# Swaps in a minibinder against ribonuclease P protein component 4

The target is ribonuclease P protein component 4 from Candidatus Woesearchaeota.

Target sequence: MQIKGKRRHKRKPSKAVGNAKTLVSRLFSMADEANDRSLADRYVQIARKTAMKVKLKLDSCFKRRYCHNCHTYLRPSVNCRVRLRKNMVVYYCLDCKHFNRIGYKKKIQP

Starting binder sequence: NNKKKQKEQLEQQKDFLEWQIDVIEDEKEEMKKNGGSNPQNIEQIEDLIDFVENQKEQLKKQIEQLQ

Predicted starting complex, target first:
């Protein structure tokens, strides 16, 4: 059974989004601990599919952990370089040479 | 009735977990197709499937309690 009761007119129930957040967090933890880079990349793919299913916007703490071009799990000093530039953090993926720019958390003072 | 709405929410969560298991199983099969992935890696993804299955079983028990 490839398709099971897909939600056609999905209202975002808080409990389903909660389950997705929990699973996404676990998957990124598993990716960080994975002893095989390809396994870490698969956990990232599962997490992305999970978030898209319930239209969950990933927090920046997860978005910075993978390359948005090739979707590999990013490990600073291993397969990516991290640079601070003005109001953003740049994660340069060494695998695909893509610059991943993530908004830098900066307090906006009135 | 609050029980009816709660049961419907739990059913939706269970359906989501079933979908998630299917996605993870598909990934496991792709790993096997691509040249017999490391057995340790297969075991780790099977552990993830078991984790989600256990979550689903807990929801099934809660749904049964709300009859």

All structures and effects on binding described here are computed predictions, not laboratory measurements.

## Trial 1: N41H and L48V

Both swaps fall in the binder's second helix. Asn41 hydrogen-bonds to target Asp36 and touches Leu39, while Leu48 lies against target Leu27, Met30 and Tyr43. This binder is predicted to bind far more weakly than the starting design, which remains the running best.

No reliable bound arrangement emerges. Histidine may crowd Asp36, or the shorter valine may leave a hydrophobic patch underfilled, but the two effects cannot be separated.

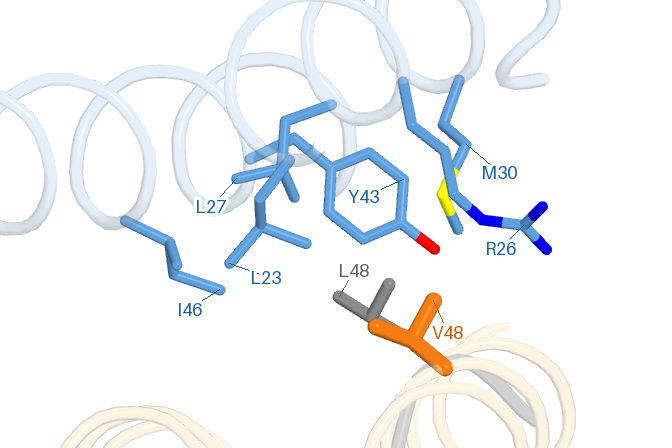
L48V overlaid on the earlier pose near target Leu27, Met30 and Tyr43, with the old side chain gray, the new one orange and target residues blue. Here and below, any dashes link polar atoms that lie close in one sampled model; the description keeps to bonds found in a majority of the models.

## Trial 2: E27R

Glu27, in the binder's first helix, forms salt bridges with target Arg42 and Lys49 and rests against Ile46. For predicted binding, E27R is very harmful, and it is dropped.

The variant cannot be placed on the target with confidence. Reversing the charge probably turns attraction to these basic residues into repulsion.

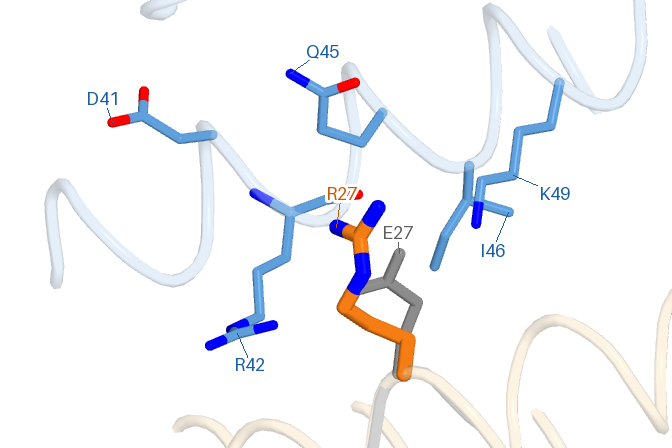
E27R overlaid on the earlier pose near target Arg42, Ile46 and Lys49.

## Trial 3: D26T

Binder Asp26, in the first helix, has no consistent contact with the target. The predicted outcome of D26T is essentially no change in affinity, so the running best stands.

Threonine makes no lasting contact either, which likely explains the indifference. A hydrogen bond appears elsewhere, from binder Gln44 to target Tyr43, without evident benefit.

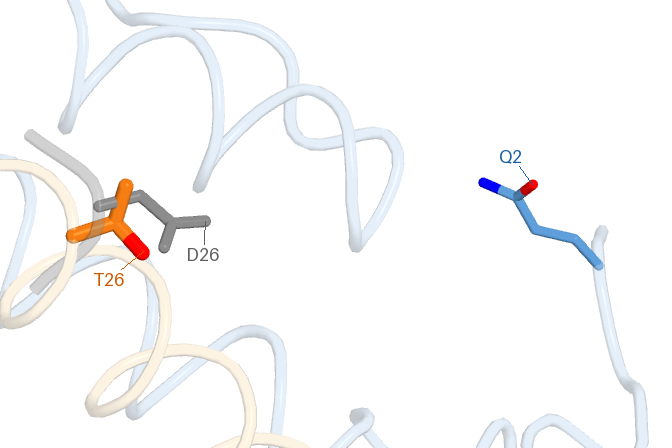
D26T shown with target Gln2.

## Trial 4: I45L

Binder Ile45, in the second helix, only grazes target Tyr43 and Ile46. The binder bearing I45L is predicted to stick better than the running best and replaces it.

Leucine settles against target Leu39 and Tyr43. It is the same size as isoleucine but branches farther from the backbone, which seems to bring its bulk within reach of this hydrophobic surface.

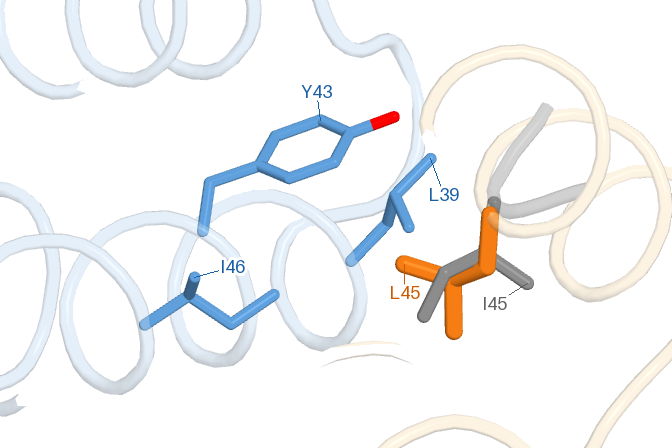
I45L with target Leu39, Tyr43 and Ile46.

## Trial 5: N41V

Binder Asn41 hydrogen-bonds to Asp36, in a target loop, and touches Leu39. In the N41V variant, the modelled hold on the target is much weaker, and the swap is discarded.

The complex has no dependable placement. Valine cannot donate a side-chain hydrogen bond, so it probably leaves the Asp36 carboxylate facing a nonpolar group.

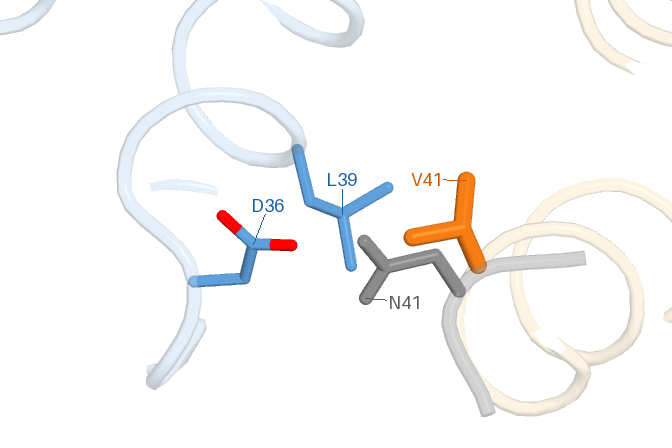
N41V with target Asp36 and Leu39.

## Trial 6: E27M and E30N

Binder Glu27 pairs with target Arg42 and Lys49, and Glu30, a helical turn away, brushes Arg42. Together the swaps are computed to reduce affinity sharply, and neither is kept.

The binding geometry becomes uncertain. Both swaps remove negative charge beside a basic surface. Losing the Glu27 salt bridges is the likelier cause, though this pair does not isolate it.

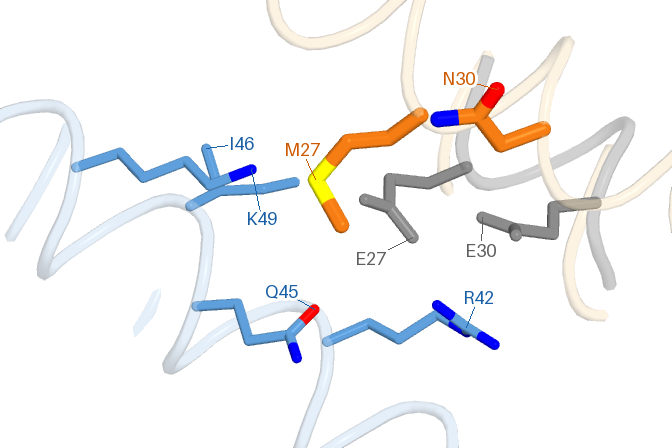
E27M and E30N with target Arg42, Gln45, Ile46 and Lys49.

## Trial 7: W19E and E30Y

Binder Trp19, in the first helix, lies across target Lys49, Thr50 and Lys53, while Glu30 sits at the edge of Arg42. This variant is expected to bind far more weakly than the running best and is set aside.

It yields no trustworthy pose. Glutamate might seem suited to the lysines, but their long hydrocarbon stems may prefer a broad ring. E30Y could also contribute.

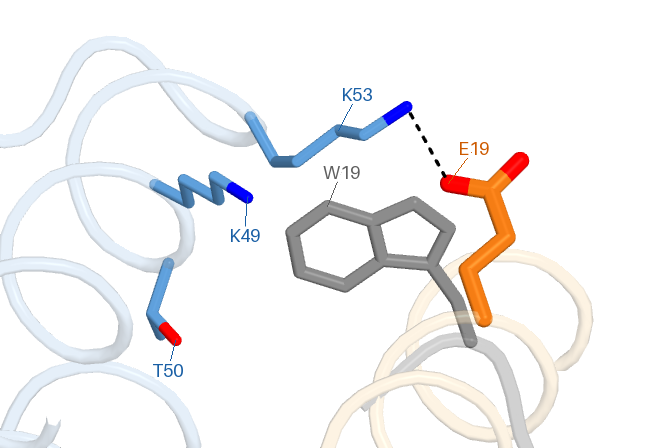
W19E with target Lys49, Thr50 and Lys53.

## Trial 8: W19H

Here only binder Trp19 changes, over the same patch of target Lys49, Thr50 and Lys53. For modelled binding, W19H is severely harmful, so tryptophan stays.

Again no clear bound position is found. Histidine is aromatic but smaller and more polar, and probably cannot cover the surface that the indole spans.

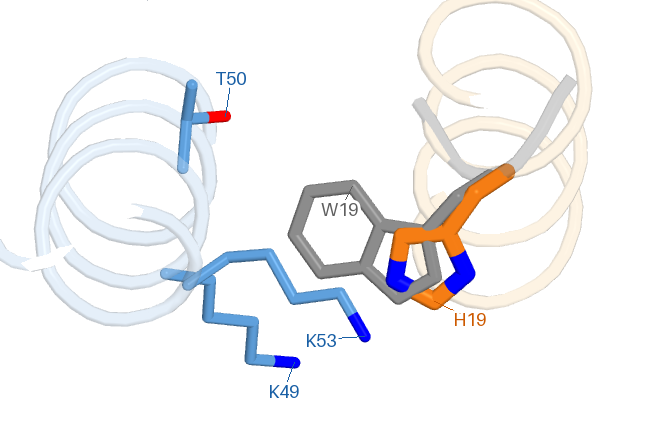
W19H overlaid on the earlier pose near target Lys49, Thr50 and Lys53.

## Trial 9: I24M

Binder Ile24, in the first helix, rests on target Ile46. The predicted outcome of I24M is a large loss of affinity, and the running best is retained.

The variant has no convincing placement, so contacts cannot explain the loss. Possibly the longer, more flexible methionine fits poorly where a compact branched side chain sat.

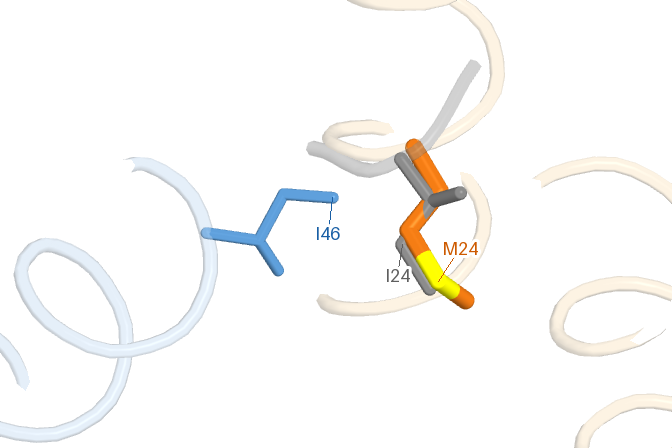
I24M overlaid on the earlier pose near target Ile46.

## Trial 10: F51I

Binder Phe51, in the second helix, lies against target Arg26. The binder bearing F51I is predicted to stick less well than the running best and is not carried forward.

Isoleucine hardly reaches Arg26, and binder Met31 loses contact with target Leu39. A flat ring probably suits the arginine better than a short aliphatic branch does.

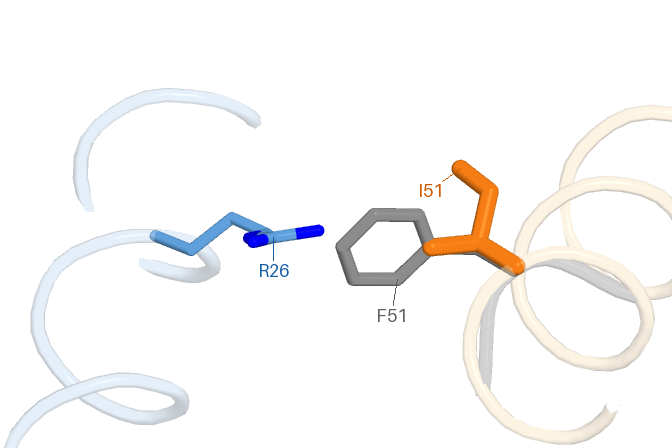
F51I with target Arg26, the old binder overlaid on the new pose.

## Trial 11: N41S

Binder Asn41 still touches target Asp36 and Leu39, hydrogen-bonding to the aspartate. In the N41S variant, the predicted hold is stronger, making this the running best.

Serine keeps the hydrogen bond and the Leu39 contact without otherwise pressing on Asp36. Considered alongside valine and histidine, this suggests that the position favors a small hydrogen-bond donor.

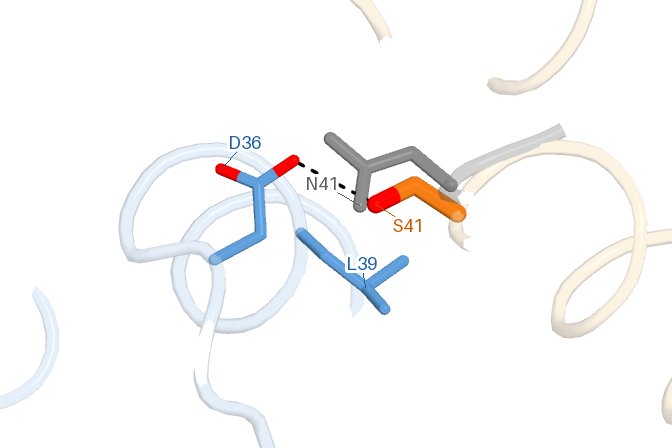
N41S with target Asp36 and Leu39.

## Trial 12: M31F and F51H

In the running best, binder Met31, in the first helix, touches target Ser38 and Leu39, while Phe51 rests on Arg26. The pair is computed to enhance affinity, and both swaps are carried forward.

Phe31 keeps those contacts and extends to target Asp36 and Arg42. His51 stays against Arg26 and adds a hydrogen bond to it. Elsewhere, binder Gln44 gains a hydrogen bond to target Tyr43, while binder Gln13 loses its hydrogen bond to target Asn19 and binder Phe16 pulls away from that residue. Wider coverage by Phe31 or the polar ring of His51 could account for the gain, but neither is tested alone.

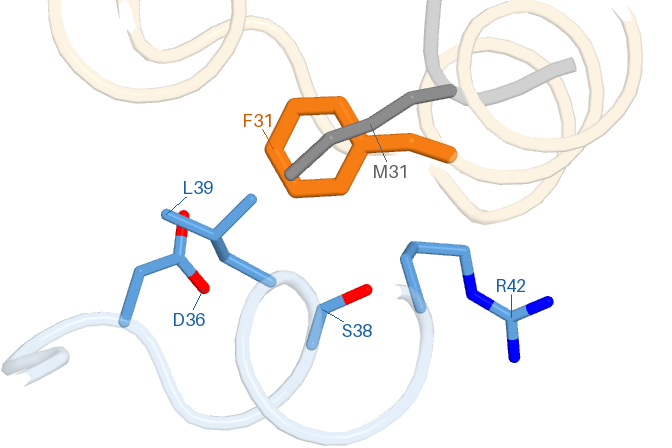
M31F with target Asp36, Ser38, Leu39 and Arg42.

## Trial 13: E27Y and N34D

Binder Glu27 bridges to target Arg42 and Lys49 and also touches Gln45 and Ile46. Binder Asn34, farther along the first helix, skims Arg42. This binder is predicted to bind much more weakly than the running best, and both swaps are dropped.

Its position on the target is unresolved. N34D may share the blame, but every replacement tried for Glu27 removes its negative charge and accompanies a large predicted loss. An acid added nearby does not appear to compensate.

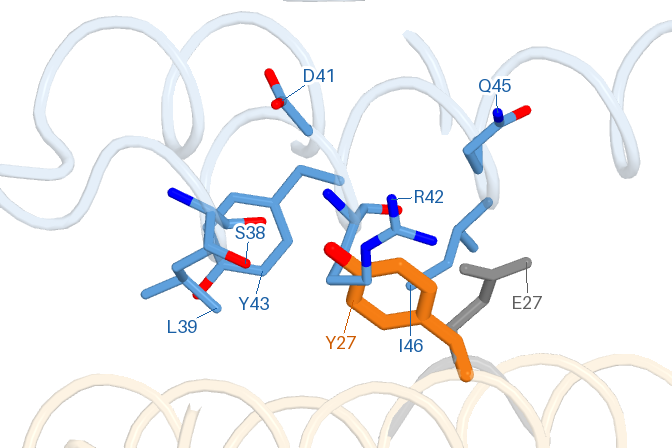
E27Y overlaid on the earlier pose near target Arg42, Gln45 and Ile46.

## Trial 14: L17Y

Binder Leu17, in the first helix, makes no regular contact with the target. For predicted binding, L17Y is inconsequential, and it is not adopted.

Tyrosine forms a hydrogen bond to target Asn19. If that bond is exposed to solvent, it may offer little over the bonds to water it replaces.

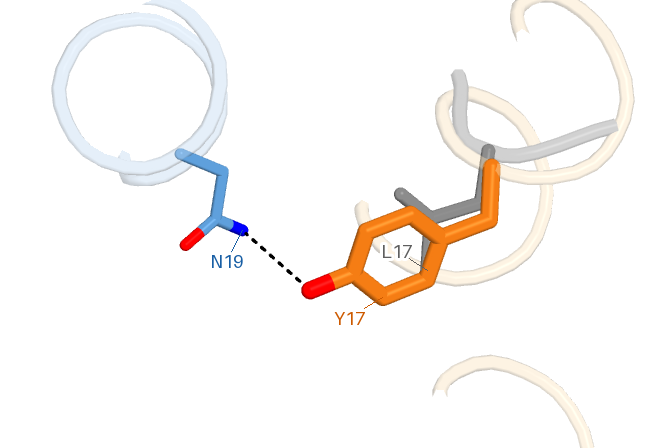
L17Y with target Asn19.

## Trial 15: N34S and Q44N

Binder Asn34 lightly touches target Arg42. Binder Gln44, in the second helix, rests on target Leu39 and hydrogen-bonds to Tyr43. The predicted outcome is about the same affinity, leaving the running best in place.

Ser34 grazes target Ser38, and the shorter Asn44 only just reaches Leu39 and Tyr43. The Gln44 hydrogen bond therefore looks dispensable, consistent with trial 3, unless N34S offsets its loss.

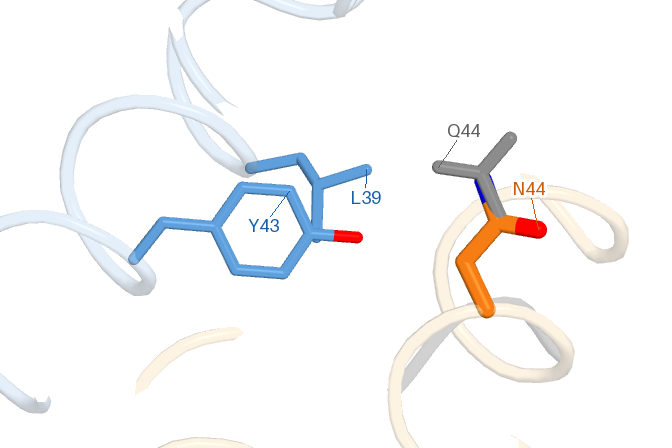
Q44N with target Leu39 and Tyr43.

## Trial 16: W19Q

Binder Trp19 continues to cover target Lys49, Thr50 and Lys53. The binder bearing W19Q is expected to stick far worse than the running best, so the swap is discarded.

Glutamine retains only a glancing contact with Lys53. Binder Phe16 shifts from target Lys53 to Asn19, binder Phe31 loses target Asp36, and binder Gln20 gains contact and a hydrogen bond with target Thr50. These gains apparently cannot replace the indole's broad surface, which all the substitutes tried here lack.

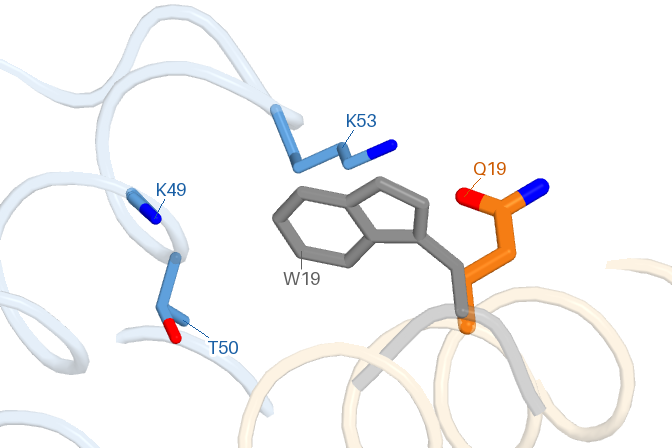
W19Q with target Lys49, Thr50 and Lys53.

## The resulting design

The best design overall comes from trial 12 and carries M31F, N41S, I45L and F51H. It is predicted to bind far better than the starting design, with a confidently modelled interface.

Final binder sequence: NNKKKQKEQLEQQKDFLEWQIDVIEDEKEEFKKNGGSNPQSIEQLEDLIDHVENQKEQLKKQIEQLQ

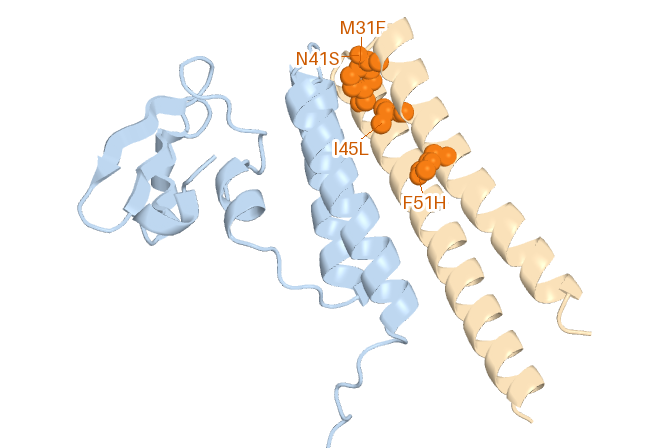
The whole final complex, with the target pale blue, the binder pale orange and side chains that differ from the start as orange spheres.

## What the predictions favor for this target

On the binder's first helix, the predictions favor glutamate at position 27, facing target Arg42 and Lys49, and tryptophan at 19, across Lys49, Thr50 and Lys53. They prefer isoleucine to methionine at 24, against target Ile46. Binder Phe16 and Val23 add hydrophobic contact but are never varied.

On the second helix, they favor a small hydrogen-bond donor at 41, facing target Asp36, and leucine at 45, against Leu39 and Tyr43. A ring appears to suit position 51, beside target Arg26, with His51 and the first helix's Phe31 supported only as a pair. Binder Leu48, which ends up against target Met30, is changed only alongside another swap, so its importance is uncertain.

The predictions argue against removing or reversing the charge at 27, shrinking Trp19, and placing valine at 41 or isoleucine at 51. The swaps tried at 17 and 26, and at 34 and 44 together, make little difference, so an extra hydrogen bond is not by itself a sign of better predicted binding.